# Substitutions in a minibinder against a bacterial CheW-like domain-containing protein

The target is a bacterial CheW-like domain-containing protein.

Target sequence: MKVTPRTLEAAQEAEALELLERRASRLREQGENTVEEAVHWIAEFPLGEERYALSLESLRAALPLKMVSPVPLSAPHVVGVLRFQGQVLAALSLASLLGGHGWRQDPAVLLVVDRGDGELCALDCEAIPRPTTLPMSAVEAARVRAEGAVMEVFTQDRQLIHLIDLKRLFSATRGTGARHAR

Starting binder sequence: DYEALELAMFDFMVNSDSEVIKKVAKVMIAAEEEGLSPEEIIEMLKEALSPEEFEEFMEILKKQQQ

A model of the two together, with the target as the first chain:
Amino acid sequence: MKVTPRTLEAAQEAEALELLERRASRLREQGENTVEEAVHWIAEFPLGEERYALSLESLRAALPLKMVSPVPLSAPHVVGVLRFQGQVLAALSLASLLGGHGWRQDPAVLLVVDRGDGELCALDCEAIPRPTTLPMSAVEAARVRAEGAVMEVFTQDRQLIHLIDLKRLFSATRGTGARHAR
Amino acid sequence: DYEALELAMFDFMVNSDSEVIKKVAKVMIAAEEEGLSPEEIIEMLKEALSPEEFEEFMEILKKQQQ
């Protein structure tokens, strides 16, 4: 078979496309061939100088901060309100909910979260979170040790991640004064 | 817009199963580490996702850009 200059160029393009496909295929294969420990998917983000995270399963959306409308005379932890999927949600300061003091905040996004009972709200966040995993065993151990809404989980490289338990966070916010009457 | 692309990737990922989460997370990490352009990111997603998954992602992206 004779190869012309155009035929050679087409073969080079096909080879480049094949290499790109092999790269993508290798990514899929890595996930299948690894012996997996049970993992907990998280969304990690900075808050002050610390690494914080939310369980990925609690997240419903990430939205631009510009969607929030301020509410005059609202509580200090209330950033405002937004419309999401036909509902009006409260947008809350995550730093304020955690009892943050003196933190410089420059929020850029809103995270729509499930508070643990199907009720939604939005939390401000400085950046779009990064997805990653923690070993489920480490999360469970941190949950048993935790005295509040923040579980301190150490990664394999000995870094500390503050994993927020939204159910505890919002129960602690209400639990100082309210219980449902039957 | 790169911000719209990042939001669309995250929004798509949080509404997906664990296998799609792994695929999208790897693309997000590679994009940051290698400084990929939006076009390069979209091409990696197209190769990593099924055609149906990629179409769903592109619908989310189009809404973010409106």
């Amino acid at each position: 078979m004779k190869v012309t200059p155009r035929t050679l160029e087409a073969a080079q393009e096909a080879e480049a496309l094949e290499l790109l496909e092999r790269r993508a295929s290798r990514l899929r294969e890595q996930g299948e061939n690894t012996v997996e420990e049970a993992v907990h998917w998280i969304a990690e983000f900075p808050l002050g100088e610390e690494r914080y995270a939310l369980s990925l399963e609690s997240l419903r959306a990430a939205l631009p901060l510009k969607m929030v409308s301020p509410v005059p005379l609202s509580a200090p932890h209330v950033v405002g309100v937004l419309r999401f999927q036909g509902q009006v949600l409260a947008a809350l300061s995550l730093a304020s909910l955690l009892g943050g003091h003196g933190w410089r905040q420059d929020p850029a996004v809103l995270l729509v979260v499930d508070r643990g009972d199907g009720e939604l709200c939005a939390l401000d966040c400085e950046a779009i979170p990064r997805p990653t995993t923690l070993p489920m065993s480490a999360v469970e151990a941190a949950r048993v040790r935790a005295e509040g809404a923040v579980m301190e989980v150490f990664t394999q490289d000995r870094q500390l991640i503050h994993l927020i338990d939204l159910k505890r966070l919002f129960s602690a916010t209400r639990g100082t004064g309210a219980r449902h009457a039957r | 817009d790169y911000e719209a692309l990042e939001l669309a990737m995250f929004d798509f990922m949080v509404n997906s199963d664990s296998e799609v989460i792994k695929k999208v997370a790897k693309v997000m990490i590679a994009a940051e580490e290698e400084g990929l352009s939006p076009e390069e990111i979209i091409e990696m997603l197209k190769e990593a996702l099924s055609p149906e998954e990629f179409e769903e992602f592109m619908e989310i992206l189009k809404k973010q850009q409106q």

All structures and changes in binding described here are computed, not measured.

## Helix 2 and the surface around target Trp41

The first design changes binder Lys22, which lies against target Trp41, to Leu. Its predicted affinity comes out about even with that of the parent sequence, meaning the best design so far, which is therefore retained. The binder shifts and gains contacts through helix 1, while leucine still meets Trp41, apparently serving as well as lysine's hydrocarbon stem.

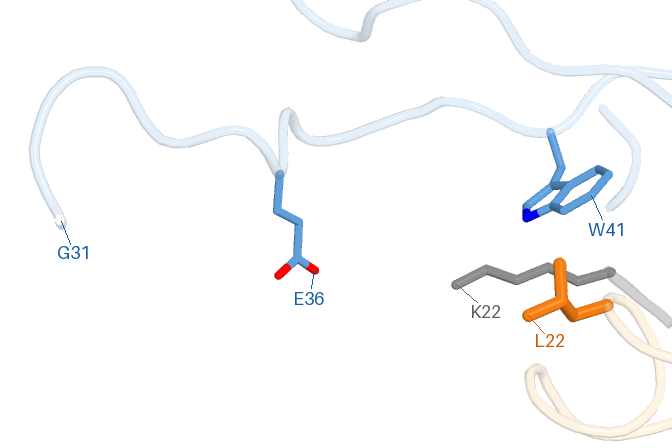
Lys22 to Leu beside target Gly31, Glu36 and Trp41, with the old side chain gray, the new one orange and target residues blue. The close-ups each come from a single predicted structure, whose polar contacts are dashed; the text goes by what most predictions agree on, which may be fewer bonds.

Binder Lys26 rests on target Leu27. Once Lys26 to Glu is introduced, binding is expected to increase, and this design becomes the parent sequence. Glutamate keeps the Leu27 contact, and binder Asn15 gains a hydrogen bond to the backbone of target Arg60. A negative charge plausibly suits this arginine-rich target helix better than a positive one.

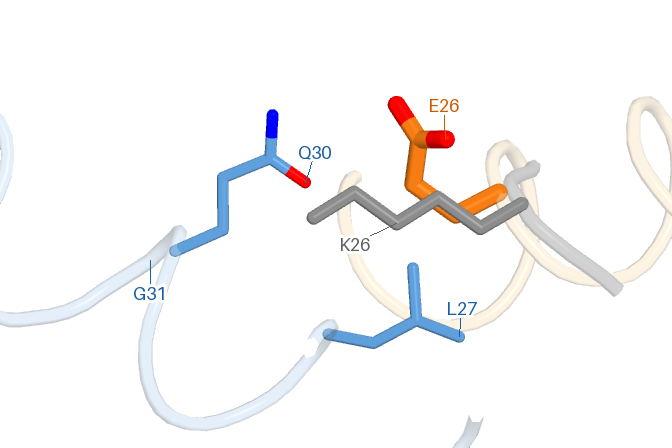
Lys26 to Glu with target Leu27, Gln30 and Gly31.

Binder Ala25 sits against target Trp41 and Pro131. With Ala25 to Ile, the binder's predicted hold loosens sharply. No reliable bound arrangement emerges, suggesting that these two rings leave too little room for a branched side chain.

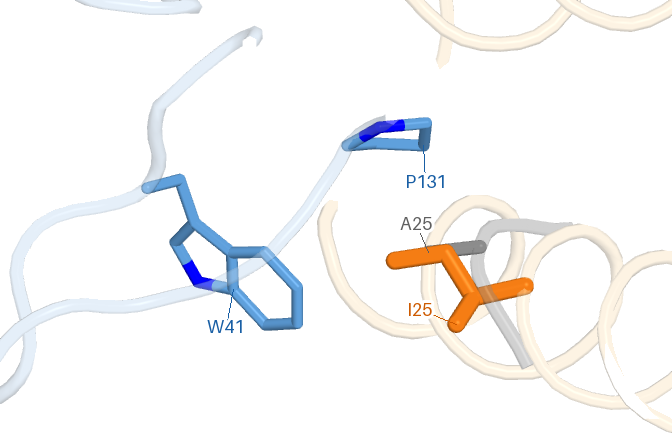
Ala25 to Ile with target Trp41 and Pro131.

The next design changes binder Glu32, which forms a salt bridge with target Arg130, to Gly. Predicted engagement of the target is reduced. Glycine makes no lasting contact, so the lost charge pair is the likely cost, perhaps compounded by glycine's tendency to destabilize helices.

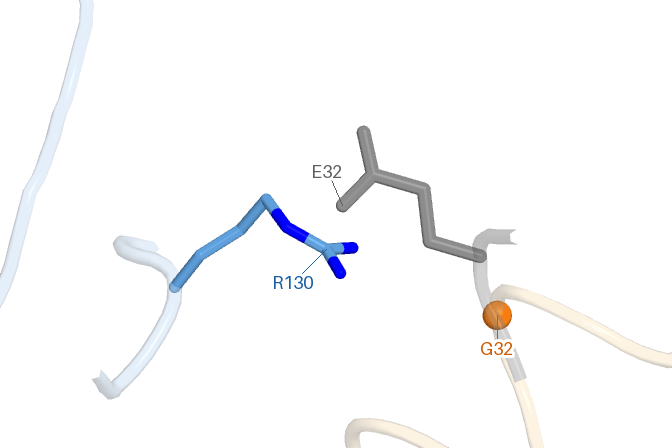
Glu32 to Gly with target Arg130.

## The hydrophobic faces of helices 1 and 2

Binder Phe10, in helix 1, nestles among target Ala43, Leu56, Leu59, Ala62, Ile128 and Pro129. The predicted effect of Phe10 to Leu on binding is a large reduction. The binder can no longer be placed with confidence, possibly because leucine, though hydrophobic, cannot fill this broad site as a flat ring does.

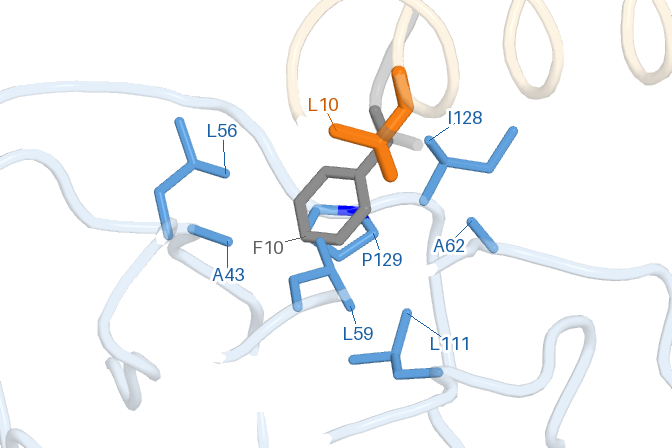
Phe10 to Leu among target Ala43, Leu56, Leu59, Ala62, Leu111, Ile128 and Pro129.

Another design changes binder Lys22, still against target Trp41, to Met. Its predicted affinity falls behind that of the parent sequence. Methionine keeps Trp41 and also reaches target Gln30 and Gly31, while binder Phe10 trades target Ala43 for Ala61. Since leucine was tolerated, losing the charge is an unlikely explanation, and the contacts offer no clear alternative.

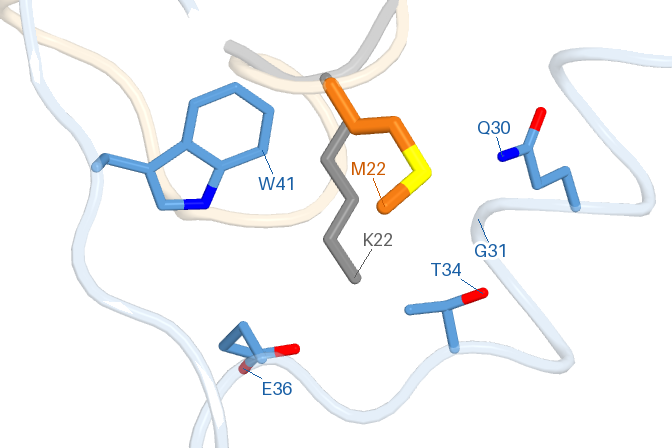
Lys22 to Met with target Gln30, Gly31, Thr34, Glu36 and Trp41.

Binder Ile21, in helix 2, touches target Trp41 and Leu56. When Ile21 to Leu is made, binding is expected to decrease. Leucine keeps both partners, and binder Phe10 additionally meets target Ala61. The contacts do not explain the loss, although isoleucine's branching may fit more closely.

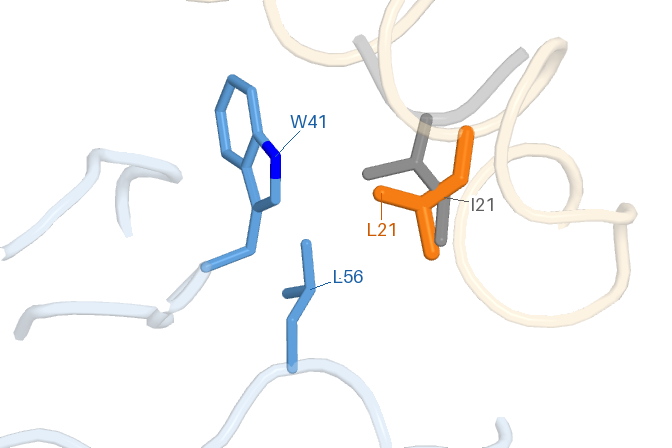
Ile21 to Leu with target Trp41 and Leu56.

## Helix 3 and the target's N-terminal helix

Binder Glu47 lies against target Ala24 and hydrogen-bonds through its own backbone to target Arg28. With Glu47 to Tyr, the modelled hold weakens. Tyrosine instead hydrogen-bonds to target Glu13 and leans on Leu17, and these new interactions apparently fail to repay those given up.

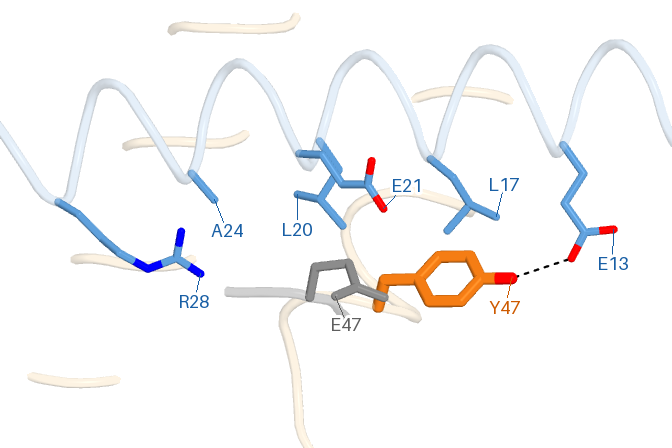
Glu47 to Tyr with target Glu13, Leu17, Leu20, Glu21, Ala24 and Arg28.

## Helix 1 along the target's strands and loops

The next substitution is Phe10 to Trp, in the nonpolar site that includes target Leu59, Ala62 and Ile128. Engagement is predicted to fall relative to the parent sequence. Tryptophan gives up Ala62 and Ile128, reaches target Arg130 and Pro131, and hydrogen-bonds to the Pro129 backbone. The binder shifts, and its Asp11 loses a hydrogen bond to the Ala62 backbone. With both smaller and larger residues faring worse, the site seems matched to phenylalanine.

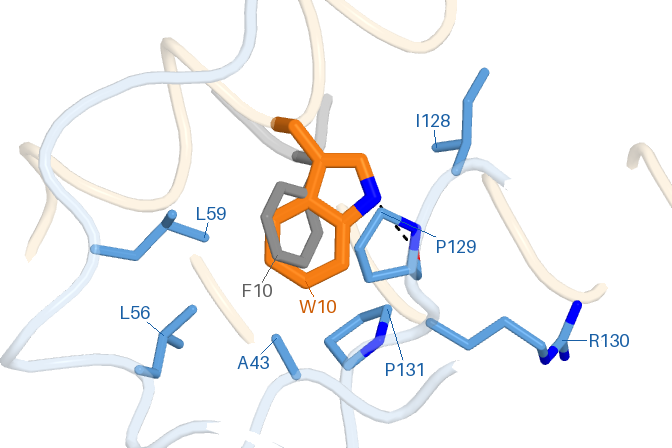
Phe10 to Trp among target Ala43, Leu56, Leu59, Ile128, Pro129, Arg130 and Pro131.

Binder Asp11 hydrogen-bonds to the backbone of target Ala62. The computed effect of Asp11 to Asn is a large improvement in binding, and this design becomes the parent sequence. Asparagine keeps the bond and adds contact with target Ala61, although binder Leu7 loses touch with target Leu63. A neutral amide is probably easier to bury than a carboxylate, and it can both donate and accept hydrogen bonds at a strand edge.

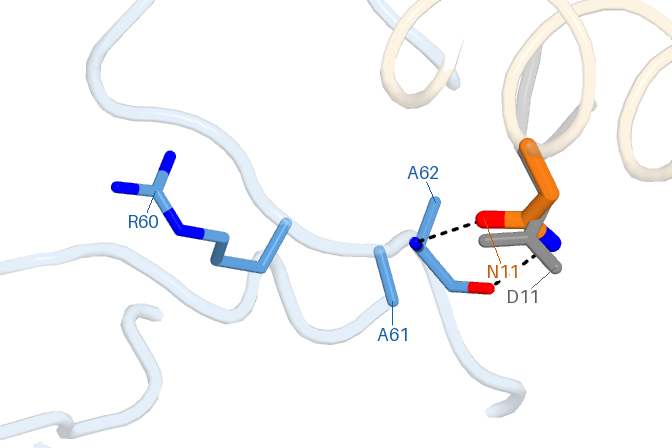
Asp11 to Asn with target Arg60, Ala61 and Ala62.

Binder Met13, which contacts target Leu56 and Pro131, is next changed to Ser. This design trails the parent sequence in predicted affinity. Serine only grazes Pro131, and the binder shifts. Its Phe10 and Asn11 gain contacts, but Val14 leaves Leu56 and Ala25 leaves target Trp41 and Pro131. Methionine's long nonpolar chain may help seat both helices.

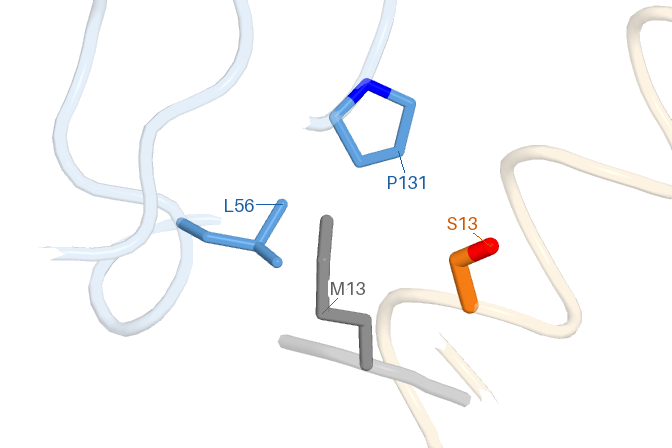
Met13 to Ser with target Leu56 and Pro131.

Binder Leu7 lies on target Ala62, Pro64 and Ile128. With Leu7 to Phe in place, binding is expected to increase, and this design is carried forward as the parent sequence. The ring retains those partners and extends to target Leu63 and Val109, probably covering a hydrophobic patch that leucine only partly fills.

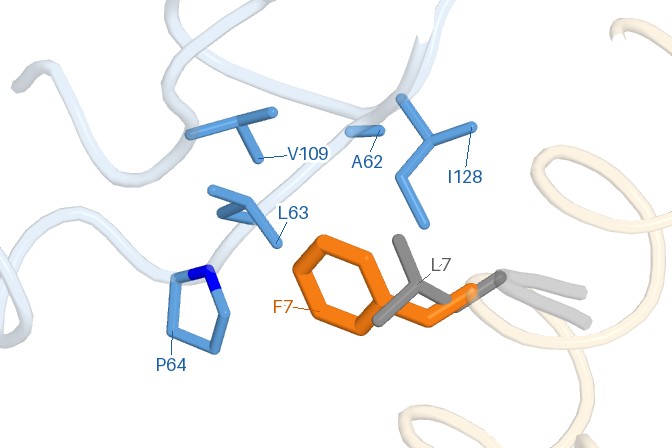
Leu7 to Phe with target Ala62, Leu63, Pro64, Val109 and Ile128.

Binder Asn11 touches target Ala61 and hydrogen-bonds to the Ala62 backbone. With Asn11 to Leu, the predicted hold becomes much weaker. No dependable model of the complex results. Leucine is similar in size but cannot make the side-chain hydrogen bond, which would leave a polar backbone group covered without a partner.

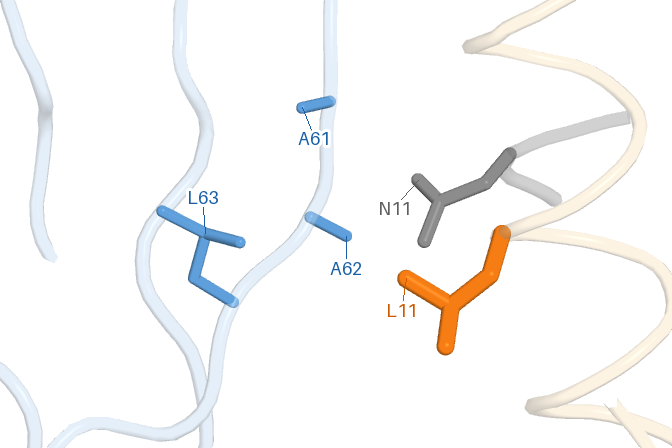
Asn11 to Leu with target Ala61, Ala62 and Leu63.

A further design changes binder Asn15, hydrogen-bonded to the backbone of target Arg60, to Asp. Computed engagement of the target declines. Aspartate keeps no consistent contact, despite the arginine's opposite charge. The bond may require a donor for a backbone carbonyl, which an amide supplies and a carboxylate does not.

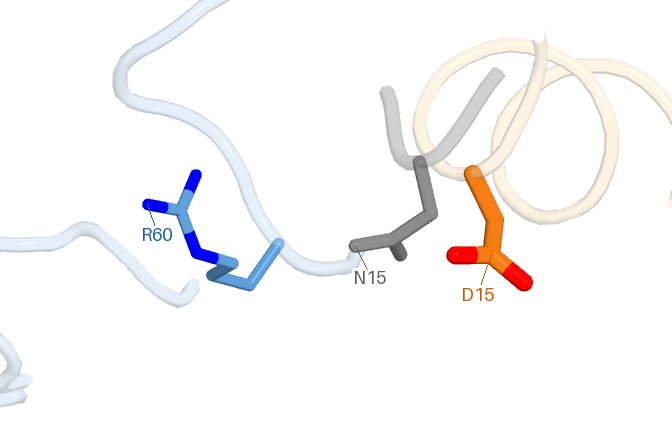
Asn15 to Asp with target Arg60.

Asn11 to Ile again replaces the binder amide that meets target Ala61 and the Ala62 backbone. The expected effect on binding is a large reduction. As with leucine, the binder's placement is uncertain, which supports the inference that this position needs hydrogen bonding more than hydrophobic bulk.

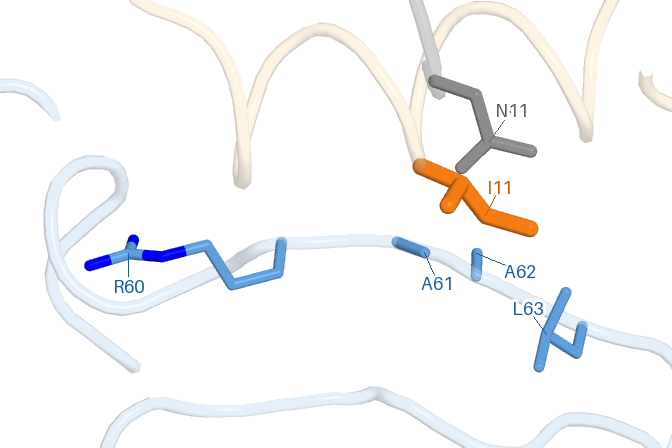
Asn11 to Ile, laid onto the parent sequence's pose, with target Arg60, Ala61, Ala62 and Leu63.

Binder Glu6, which only brushes target Ile128, is changed to Tyr. Predicted affinity comes out roughly level, and the parent sequence is retained. Tyrosine makes equally little contact, while binder Glu32 gains some packing against target Arg130. Position 6 appears too peripheral for a ring to help.

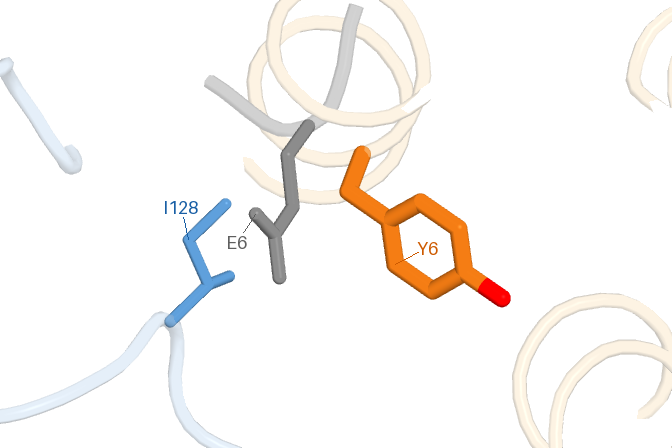
Glu6 to Tyr with target Ile128.

## The interface as a whole

The best design combines Lys26 to Glu, Asp11 to Asn and Leu7 to Phe. It is predicted to bind far better than the starting sequence, with a confidently modelled interface in which binder Glu26 now forms a salt bridge with target Arg26.

Final binder sequence: DYEALEFAMFNFMVNSDSEVIKKVAEVMIAAEEEGLSPEEIIEMLKEALSPEEFEEFMEILKKQQQ

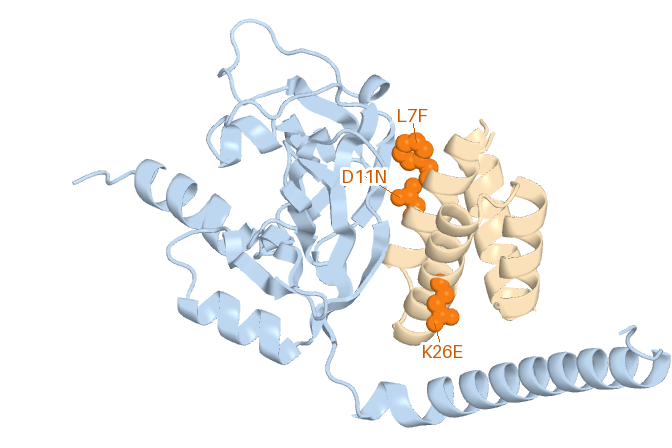
The final complex, with the target pale blue, the binder pale orange and side chains that differ from the start as orange spheres.

The predictions favor a closely fitted hydrophobic center. Binder positions 7 and 10 each suit phenylalanine, the former over target Leu63, Pro64 and Val109, the latter among Ala43, Leu59, Ala62 and Ile128. Around target Trp41, Leu56 and Pro131, they favor a long nonpolar residue at binder position 13, isoleucine at 21 and a small residue at 25. Binder Val14 and Met28 also pack here, but were not varied.

Beside this center, the predictions favor neutral amides at binder positions 11 and 15, bonded to the backbone of target Ala62 and Arg60, and glutamates at 26 and 32, paired with target Arg26 and Arg130. Binder position 6 tolerates tyrosine and position 22 leucine, neither with a clear gain.

The computed losses are greatest with leucine at binder position 10, aliphatic side chains at 11 and added bulk at 25. The predictions also argue against tryptophan at 10, aspartate at 11 or 15, serine at 13, leucine at 21, methionine at 22, glycine at 32 and tyrosine at 47.